Scientist: The target is RPABC1, a subunit of DNA-directed RNA polymerases I, II and III from Chytridiomycetes: MSSAMTPEEEEASRLYRIFKTLLEMVSDRGYQVSQAQSGQSLEEFKQIYCPNGKPDRPNMSFIVKYPDERGGDELLVVFHDEKVGKEIIKMIFKRMEEMRYSRGILVFQKSLTSQAAQIVQEMQQTYHLELFKENELLVNITRHILVPAHEVMSDAEKKQLLQRYRLKEQQLPRIQLGDPIAKYYGLKRGQVVRIIRPSETAGKYVTYRLCW

The starting nanobody is: QVQLVESGGGLVQAGGSLRLSCAASGRTDDIVLMGWFRQAQGKEREFVATIFVAVGLTYYTNSVKGRFTISRDDATNTVYLQMNSLKPEDTAIYYCAATTIDNFKDYPTADSYDYWGQGTQVTVSS

The two are predicted to dock like this:
């Protein structure tokens, strides 16, 4: 039998992959993700988010929370299925304001208008809205063997590292804010990642980079 | 459903440069990884470089790091391999390869790539 899928079935399958990658990403950042979401099958996904066979991207939006011991930080995740103009960005910021969230992720299908992109940049100090194009989330790049394990260090771990090796933070090699891995973890300027590579002689090889 | 066409090969003296191109056509929306392999006479096909096409993350085999650069042009679905400081050891047939969503695997081996070009000869003379 030919495995020819309809365009709608292909789109649903792609969105399911994007949704799974996004859940893995926020989970890797330390947010709580339910077993129901993480264990969801393609058929369950389609029943919820693809009524009448067509995906409903706005309905895919959700909220994730940090555990209470970390201050209960919350993240709003929004999907949008059209070209993102300034009106959509303003609506997202209004929602964040009403919920008192300072962080969000917008997953967009095609593009943002220049005005929308400008508003996102202008508001970064008040509302930090991360932007992901859907195709960036089709696969989880951090699961590929070419990509070494990255662990985001706490402020306490960073301080201990610098004290142990008698380093100033500017002496660390850098990872740029625009680096795809920095973007995956939502790194902020000043955070340090521990990079763990396999080593044939030592079992593993550990390096550190300062996000700047 | 994806076709890959390489170009840019040729003869060059040691220390010189070449730029290879790989144009993808067909169902290109499903491509997540593109890369270059090479096969010297009498040797196994070996990994050279790869790029995660959506995010631009790149990886290189050790022998080409600092000399070769892989890049892409989203508008034309074309991936480039800029080869600088070429050595006679770089002489090989260079193949473009692509992996789609359905066949995305852990290893950068020939088995993990769904589609291949016909190859372009690069010859580096001393």
């Amino acid at each position: 039998m030919s495995s020819a899928m309809t365009p709608e079935e292909e789109e649903a399958s792609r969105l399911y992959r994007i949704f799974k990658t996004l859940l893995e990403m926020v989970s890797d950042r330390g947010y709580q993700v339910s077993q129901a979401q993480s264990g969801q099958s393609l058929e369950e996904f389609k029943q919820i988010y693809c009524p009448n066979g067509k995906p409903d991207r706005p309905n895919m939006s959700f909220i994730v929370k940090y555990p209470d011991e970390r201050g209960g930080d919350e993240l709003l995740v929004v999907f949008h299925d059209e070209k993102v103009g300034k009106e959509i960005i303003k609506m997202i910021f209004k929602r964040m304001e009403e919920m008192r969230y300072s962080r969000g992720i917008l997953v967009f299908q095609k593009s943002l208008t220049s005005q929308a992109a400008q508003i996102v940049q202008e508001m970064q100090q008040t509302y930090h809205l991360e932007l992901f194009k859907e195709n960036e989330l089709l696969v989880n790049i951090t699961r590929h063997i070419l990509v070494p394990a990255h662990e985001v260090m706490s402020d306490a771990e960073k301080k201990q590292l610098l004290q142990r090796y008698r380093l100033k933070e500017q002496q660390l090699p850098r990872i740029q804010l625009g680096d795809p891995i920095a973007k995956y973890y939502g790194l902020k300027r000043g955070q340090v990642v521990r990079i763990i590579r396999p080593s044939e002689t030592a079992g593993k090889y550990v390096t550190y980079r300062l996000c700047w | 459903q994806v076709q890959l066409v390489e170009s840019g090969g040729g003869l060059v003296q040691a220390g010189g440069s070449l730029r290879l191109s790989c144009a993808a056509s067909g169902r290109t929306d499903d491509i997540v990884l593109m890369g270059w392999f090479r096969q010297a006479q009498g040797k196994e096909r070996e990994f050279v470089a790869t790029i995660f096409v959506a995010v631009g993350l790149t990886y290189y085999t050790n022998s080409v790091k600092g000399r070769f650069t892989i890049s892409r042009d989203d508008a034309t679905n074309t991936v480039y391999l800029q080869m600088n400081s070429l050595k006679p050891e770089d002489t090989a047939i260079y193949y473009c390869a692509a992996t789609t969503i359905d066949n995305f695997k852990d290893y950068p081996t020939a088995d993990s790539y769904d589609y291949w070009g016909q190859g372009t000869q690069v010859t580096v003379s001393s």

Colleague: All structures and binding outcomes here are computed, and none has been measured.

Scientist: Numbering each chain sequentially, does the nanobody variant R27L/Y59K/D102E bind more or less avidly than the start?

Colleague: Far less avidly, by prediction, with no reliable pose. Originally R27 forms a salt bridge with target E10, Y59 rests on target L146 and V147, and D102 grazes target R17. Losing that bridge or putting charge against those hydrophobic residues could hurt.

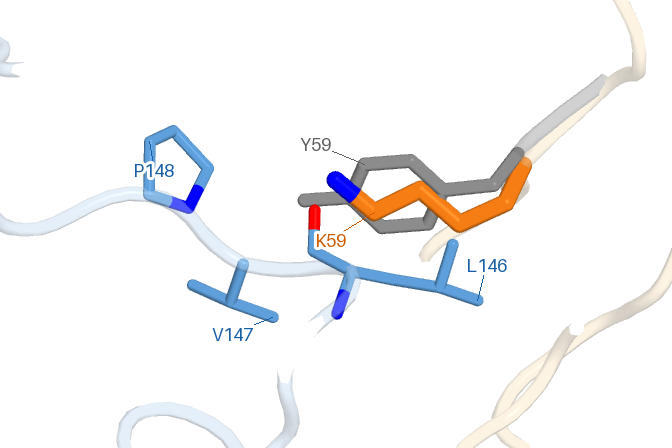
Y59K laid onto the earlier pose near target L146, V147 and P148, with old side chain gray, new orange and target blue. The close-ups each come from a single predicted structure, whose polar contacts are dashed; some don't hold up in repeat predictions, and the text doesn't count them.

Scientist: True or false: I101V/K105R/Y107E changes binding very little.

Colleague: False; predicted binding deteriorates sharply, leaving the docking uncertain. In the starting CDR3, I101 lies against target R17 and L138, its backbone hydrogen-bonding to R17. K105 brushes target H144, and Y107 contacts target I145. No single substitution can be blamed.

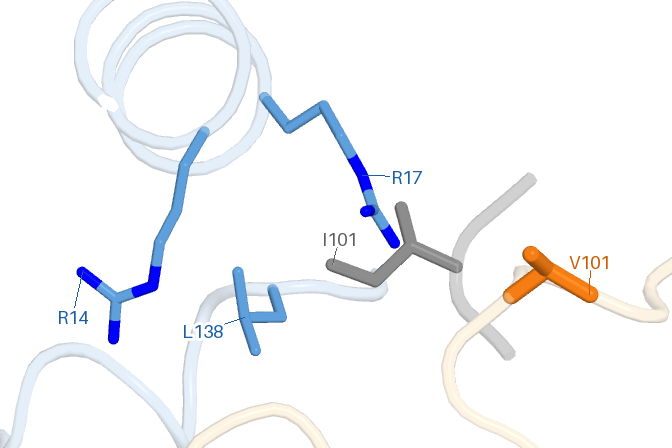
I101V near target R14, R17 and L138.

Scientist: What is the expected effect of I101E/D106V?

Colleague: It is expected to diminish binding greatly, and no dependable pose emerges. D106 only skims target H144 and I145. Glutamate at 101 might seem suited to target R17, but probably replaces isoleucine poorly against L138.

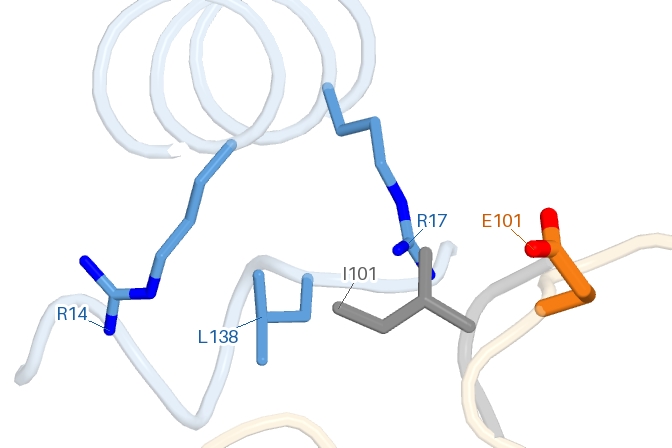
I101E near target R14, R17 and L138.

Scientist: Does I101V/K105R help or harm?

Colleague: It harms predicted binding badly, again without a settled pose. So the earlier loss does not require Y107E. Valine is one carbon shorter and may not reach target R17 and L138, though K105R could contribute.

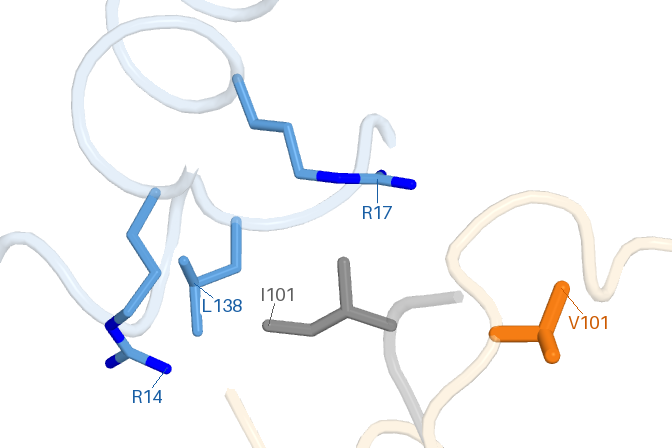
I101V laid onto the earlier pose near target R14, R17 and L138.

Scientist: I need a binder at least as good as the start. Does I101D clear that bar?

Colleague: No, it is predicted to fall far short, with no credible pose. This isolates position 101, suggesting that nonpolar packing against target R17 and L138 matters more than an opposite charge.

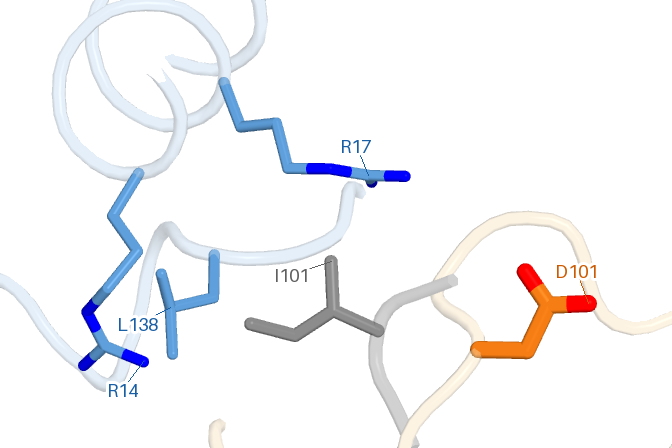
I101D laid onto the earlier pose near target R14, R17 and L138.

Scientist: Does T50S/F52I bind more or less avidly?

Colleague: Much less avidly, the model says, and its placement is uncertain. In CDR2, T50 hardly reaches target L146, whereas F52 nestles against target I141, H144 and V147. Isoleucine may be unable to replace that broad ring.

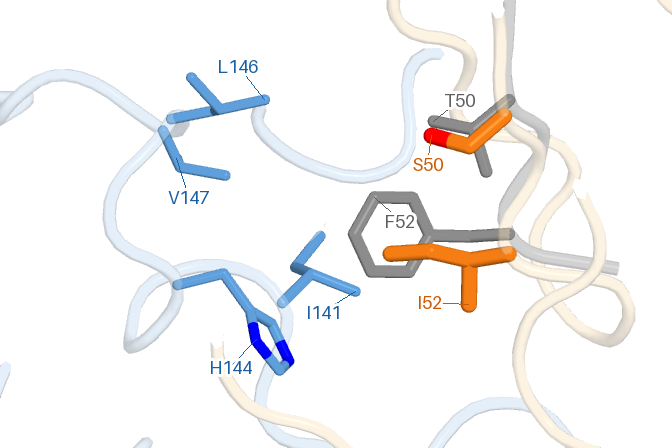
F52I and T50S near target I141, H144, L146 and V147.

Scientist: True or false: F52Y/Y107M makes little difference.

Colleague: False; computed binding drops steeply, with no trustworthy pose. Tyrosine keeps the ring at 52, but its hydroxyl may fit poorly beside target I141 and V147. Y107M also alters the residue touching target I145, so the cause is unresolved.

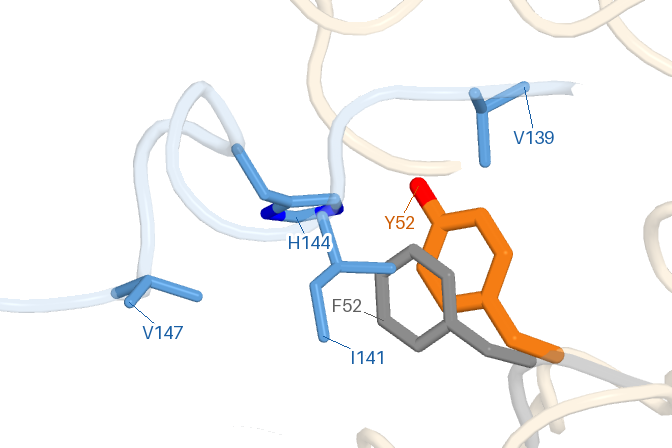
F52Y near target V139, I141, H144 and V147.

Scientist: What should I expect from Y107I/P108S?

Colleague: Weaker predicted binding. I107 still meets target I145, but S108 gives up proline's contact with target L146. The pose shifts: binder F52 and Y59 leave target V147, while F52 gains V139. Small, polar serine plausibly covers leucine less well.

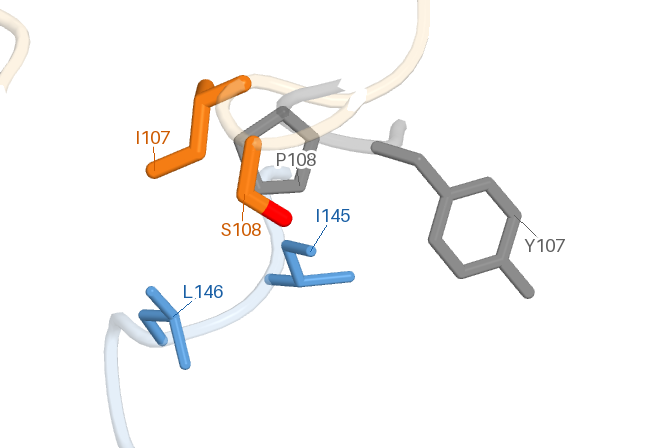
Y107I and P108S near target I145 and L146, with the old binder laid onto the new pose.

Scientist: Does F104Y/Y107E help or harm?

Colleague: It helps in the predictions and becomes the best design so far. Y104 retains contact with target V139 and H144, and E107 with I145, so that contact needs no ring. Binder L57 gains target I141 and P180, while F52 trades V147 for V139. This added hydrophobic packing may explain the gain, but neither substitution can be credited alone.

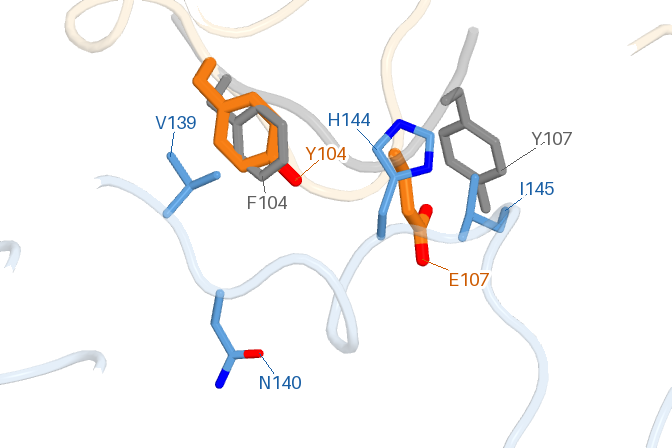
F104Y and Y107E near target V139, N140, H144 and I145.

Scientist: Does F52V/L57V/Y59L at least match that design?

Colleague: No, it falls far short in the model, lacking a convincing pose. All three side chains shrink. Beforehand, F52 covers target V139, I141 and H144; L57 covers I141, P180 and I181; and Y59 covers L146 and V147. Together they may leave too little hydrophobic bulk.

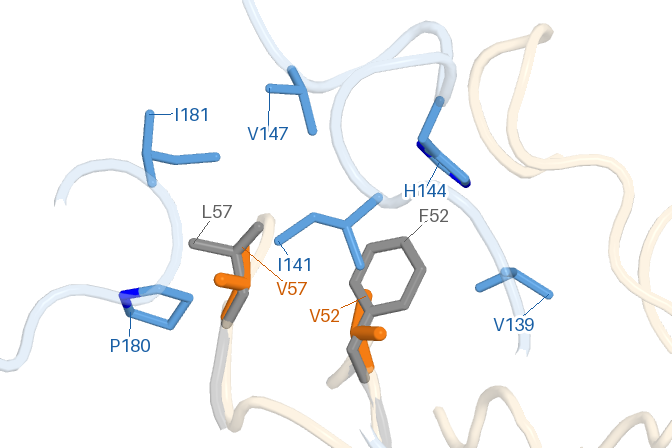
L57V and F52V laid onto the earlier pose near target V139, I141, H144, V147, P180 and I181.

Scientist: Is D102L/K105R more or less avid than the best design so far?

Colleague: Less avid, as predicted. D102 by now forms a salt bridge with target R17, which leucine exchanges for packing on V139 and H144. R105 merely brushes target I145. Binder Y104 gains backbone hydrogen bonds to target N140 and I145, but F52 loses target V139, and L57 loses I141 and P180. The losses apparently outweigh the gains.

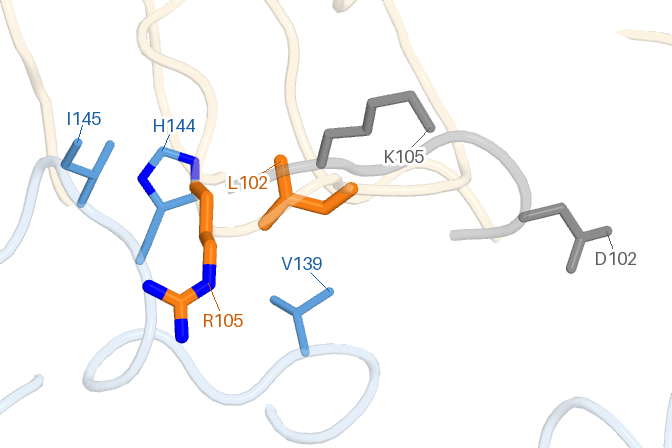
D102L and K105R near target V139, H144 and I145, with the old binder laid onto the new pose.

Scientist: True or false: D30Q/T58A/D106G changes binding very little.

Colleague: False; predicted binding improves, and all three carry forward. G106 drops aspartate's contact with target R143, keeps the backbone hydrogen bond to I145 and adds one to H144. Glycine's flexibility may help the loop settle, though its role is not isolated. Position 58 makes no lasting contact either way. Q30 forfeits the salt bridge to target R14 and grazes E10, and binder I101 loses its hydrogen bond to target R17.

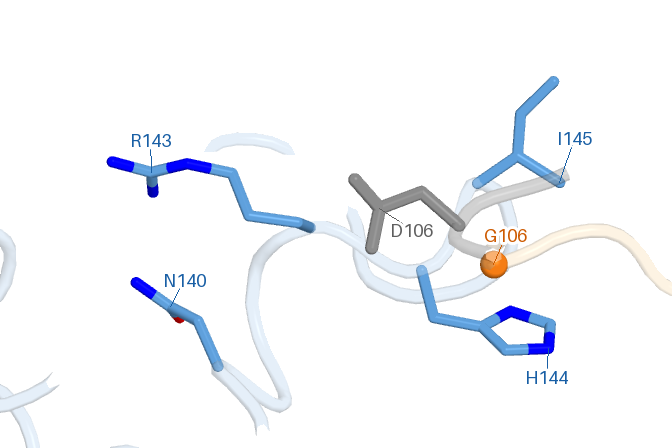
D106G near target N140, R143, H144 and I145.

Scientist: What is the expected effect of R27K/V55A/P108T?

Colleague: Essentially none is expected, and the best design so far stays. K27 loses the salt bridge to target E10. A55 keeps target P180 but loses E136 and I141, T108 keeps L146 but loses I145, and binder Y104 leaves target H144. The contacts don't explain why this costs so little.

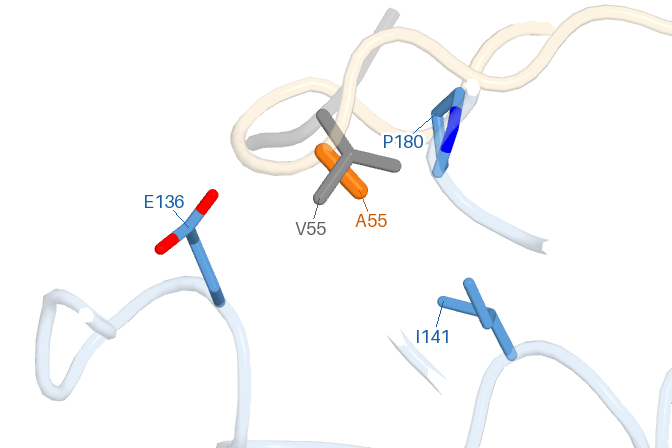
V55A near target E136, I141 and P180.

Scientist: Does I101V/Y113F help or harm?

Colleague: It harms predicted binding severely. V101 no longer holds target R17 and L138, and binder L57 loses target I181. Position 113 has no stable target contact before or after, so the shortened side chain at 101 is the likelier cause.

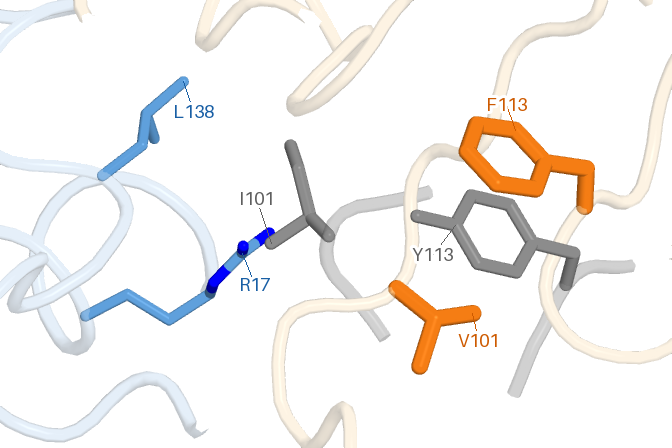
I101V and Y113F, with target R17 and L138.

Scientist: Does L33P/F52L/P108H hold level with the best design so far?

Colleague: No, it is computed to fall well short, and cannot be placed reliably. L33 scarcely meets target H144, but proline could distort CDR1. F52L removes the ring against target V139, I141 and H144, and histidine at 108 may crowd I145 and L146. Any could contribute.

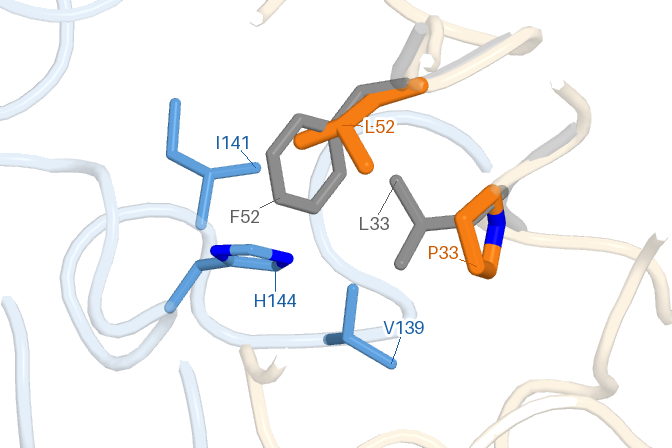
F52L and L33P laid onto the earlier pose near target V139, I141 and H144.

Scientist: Does Y59L bind more or less avidly?

Colleague: More avidly, by prediction, so it is kept. L59 retains target L146 and V147 and adds H144, while binder Y104 shifts its packing from target H144 to N140. Branched, nonpolar leucine seems to fit this patch better. That suggests F52V or L57V drove the earlier loss with Y59L.

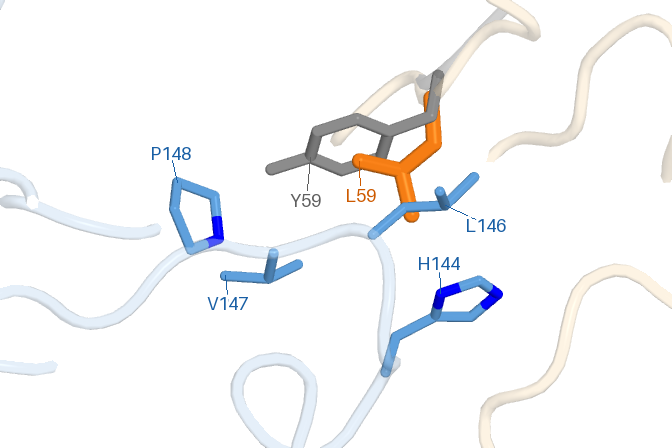
Y59L near target H144, L146, V147 and P148.

Scientist: Which design is best overall?

Colleague: The one carrying D30Q/T58A/Y59L/F104Y/D106G/Y107E, predicted to bind far better than the start, with a confidently modelled interface: QVQLVESGGGLVQAGGSLRLSCAASGRTDQIVLMGWFRQAQGKEREFVATIFVAVGLALYTNSVKGRFTISRDDATNTVYLQMNSLKPEDTAIYYCAATTIDNYKGEPTADSYDYWGQGTQVTVSS

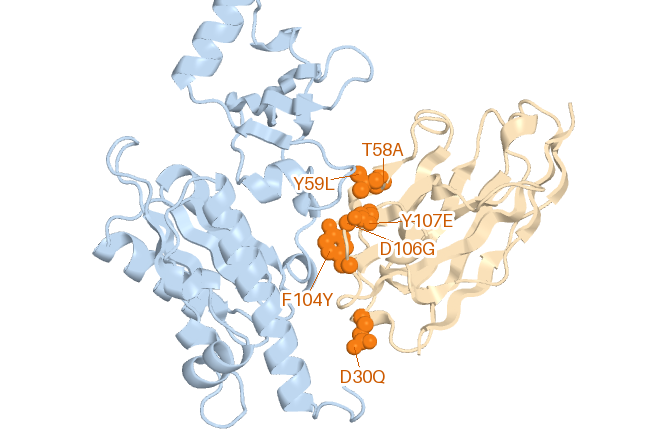
The final complex, with target pale blue, binder pale orange and side chains that differ from the start as orange spheres.

Scientist: What does this target want from a binder?

Colleague: The predictions favor hydrophobic cover over the target's L138 to V147 stretch and its P180 and I181. On the binder, that means phenylalanine at 52, leucine at 57 and 59, and isoleucine at 101. Proline or threonine at 108 maintains contact with target L146.

Around that core, the best model has binder D102 paired with target R17, Y104 hydrogen-bonding to the backbone of target N140 and H144, and G106 to that of I145. Binder positions 27, 30, 55 and 107 look more tolerant.

The predictions argue against shortening or charging I101. They also disfavor replacing F52, or using leucine at 102 or serine or histidine at 108, although those substitutions only appear alongside others.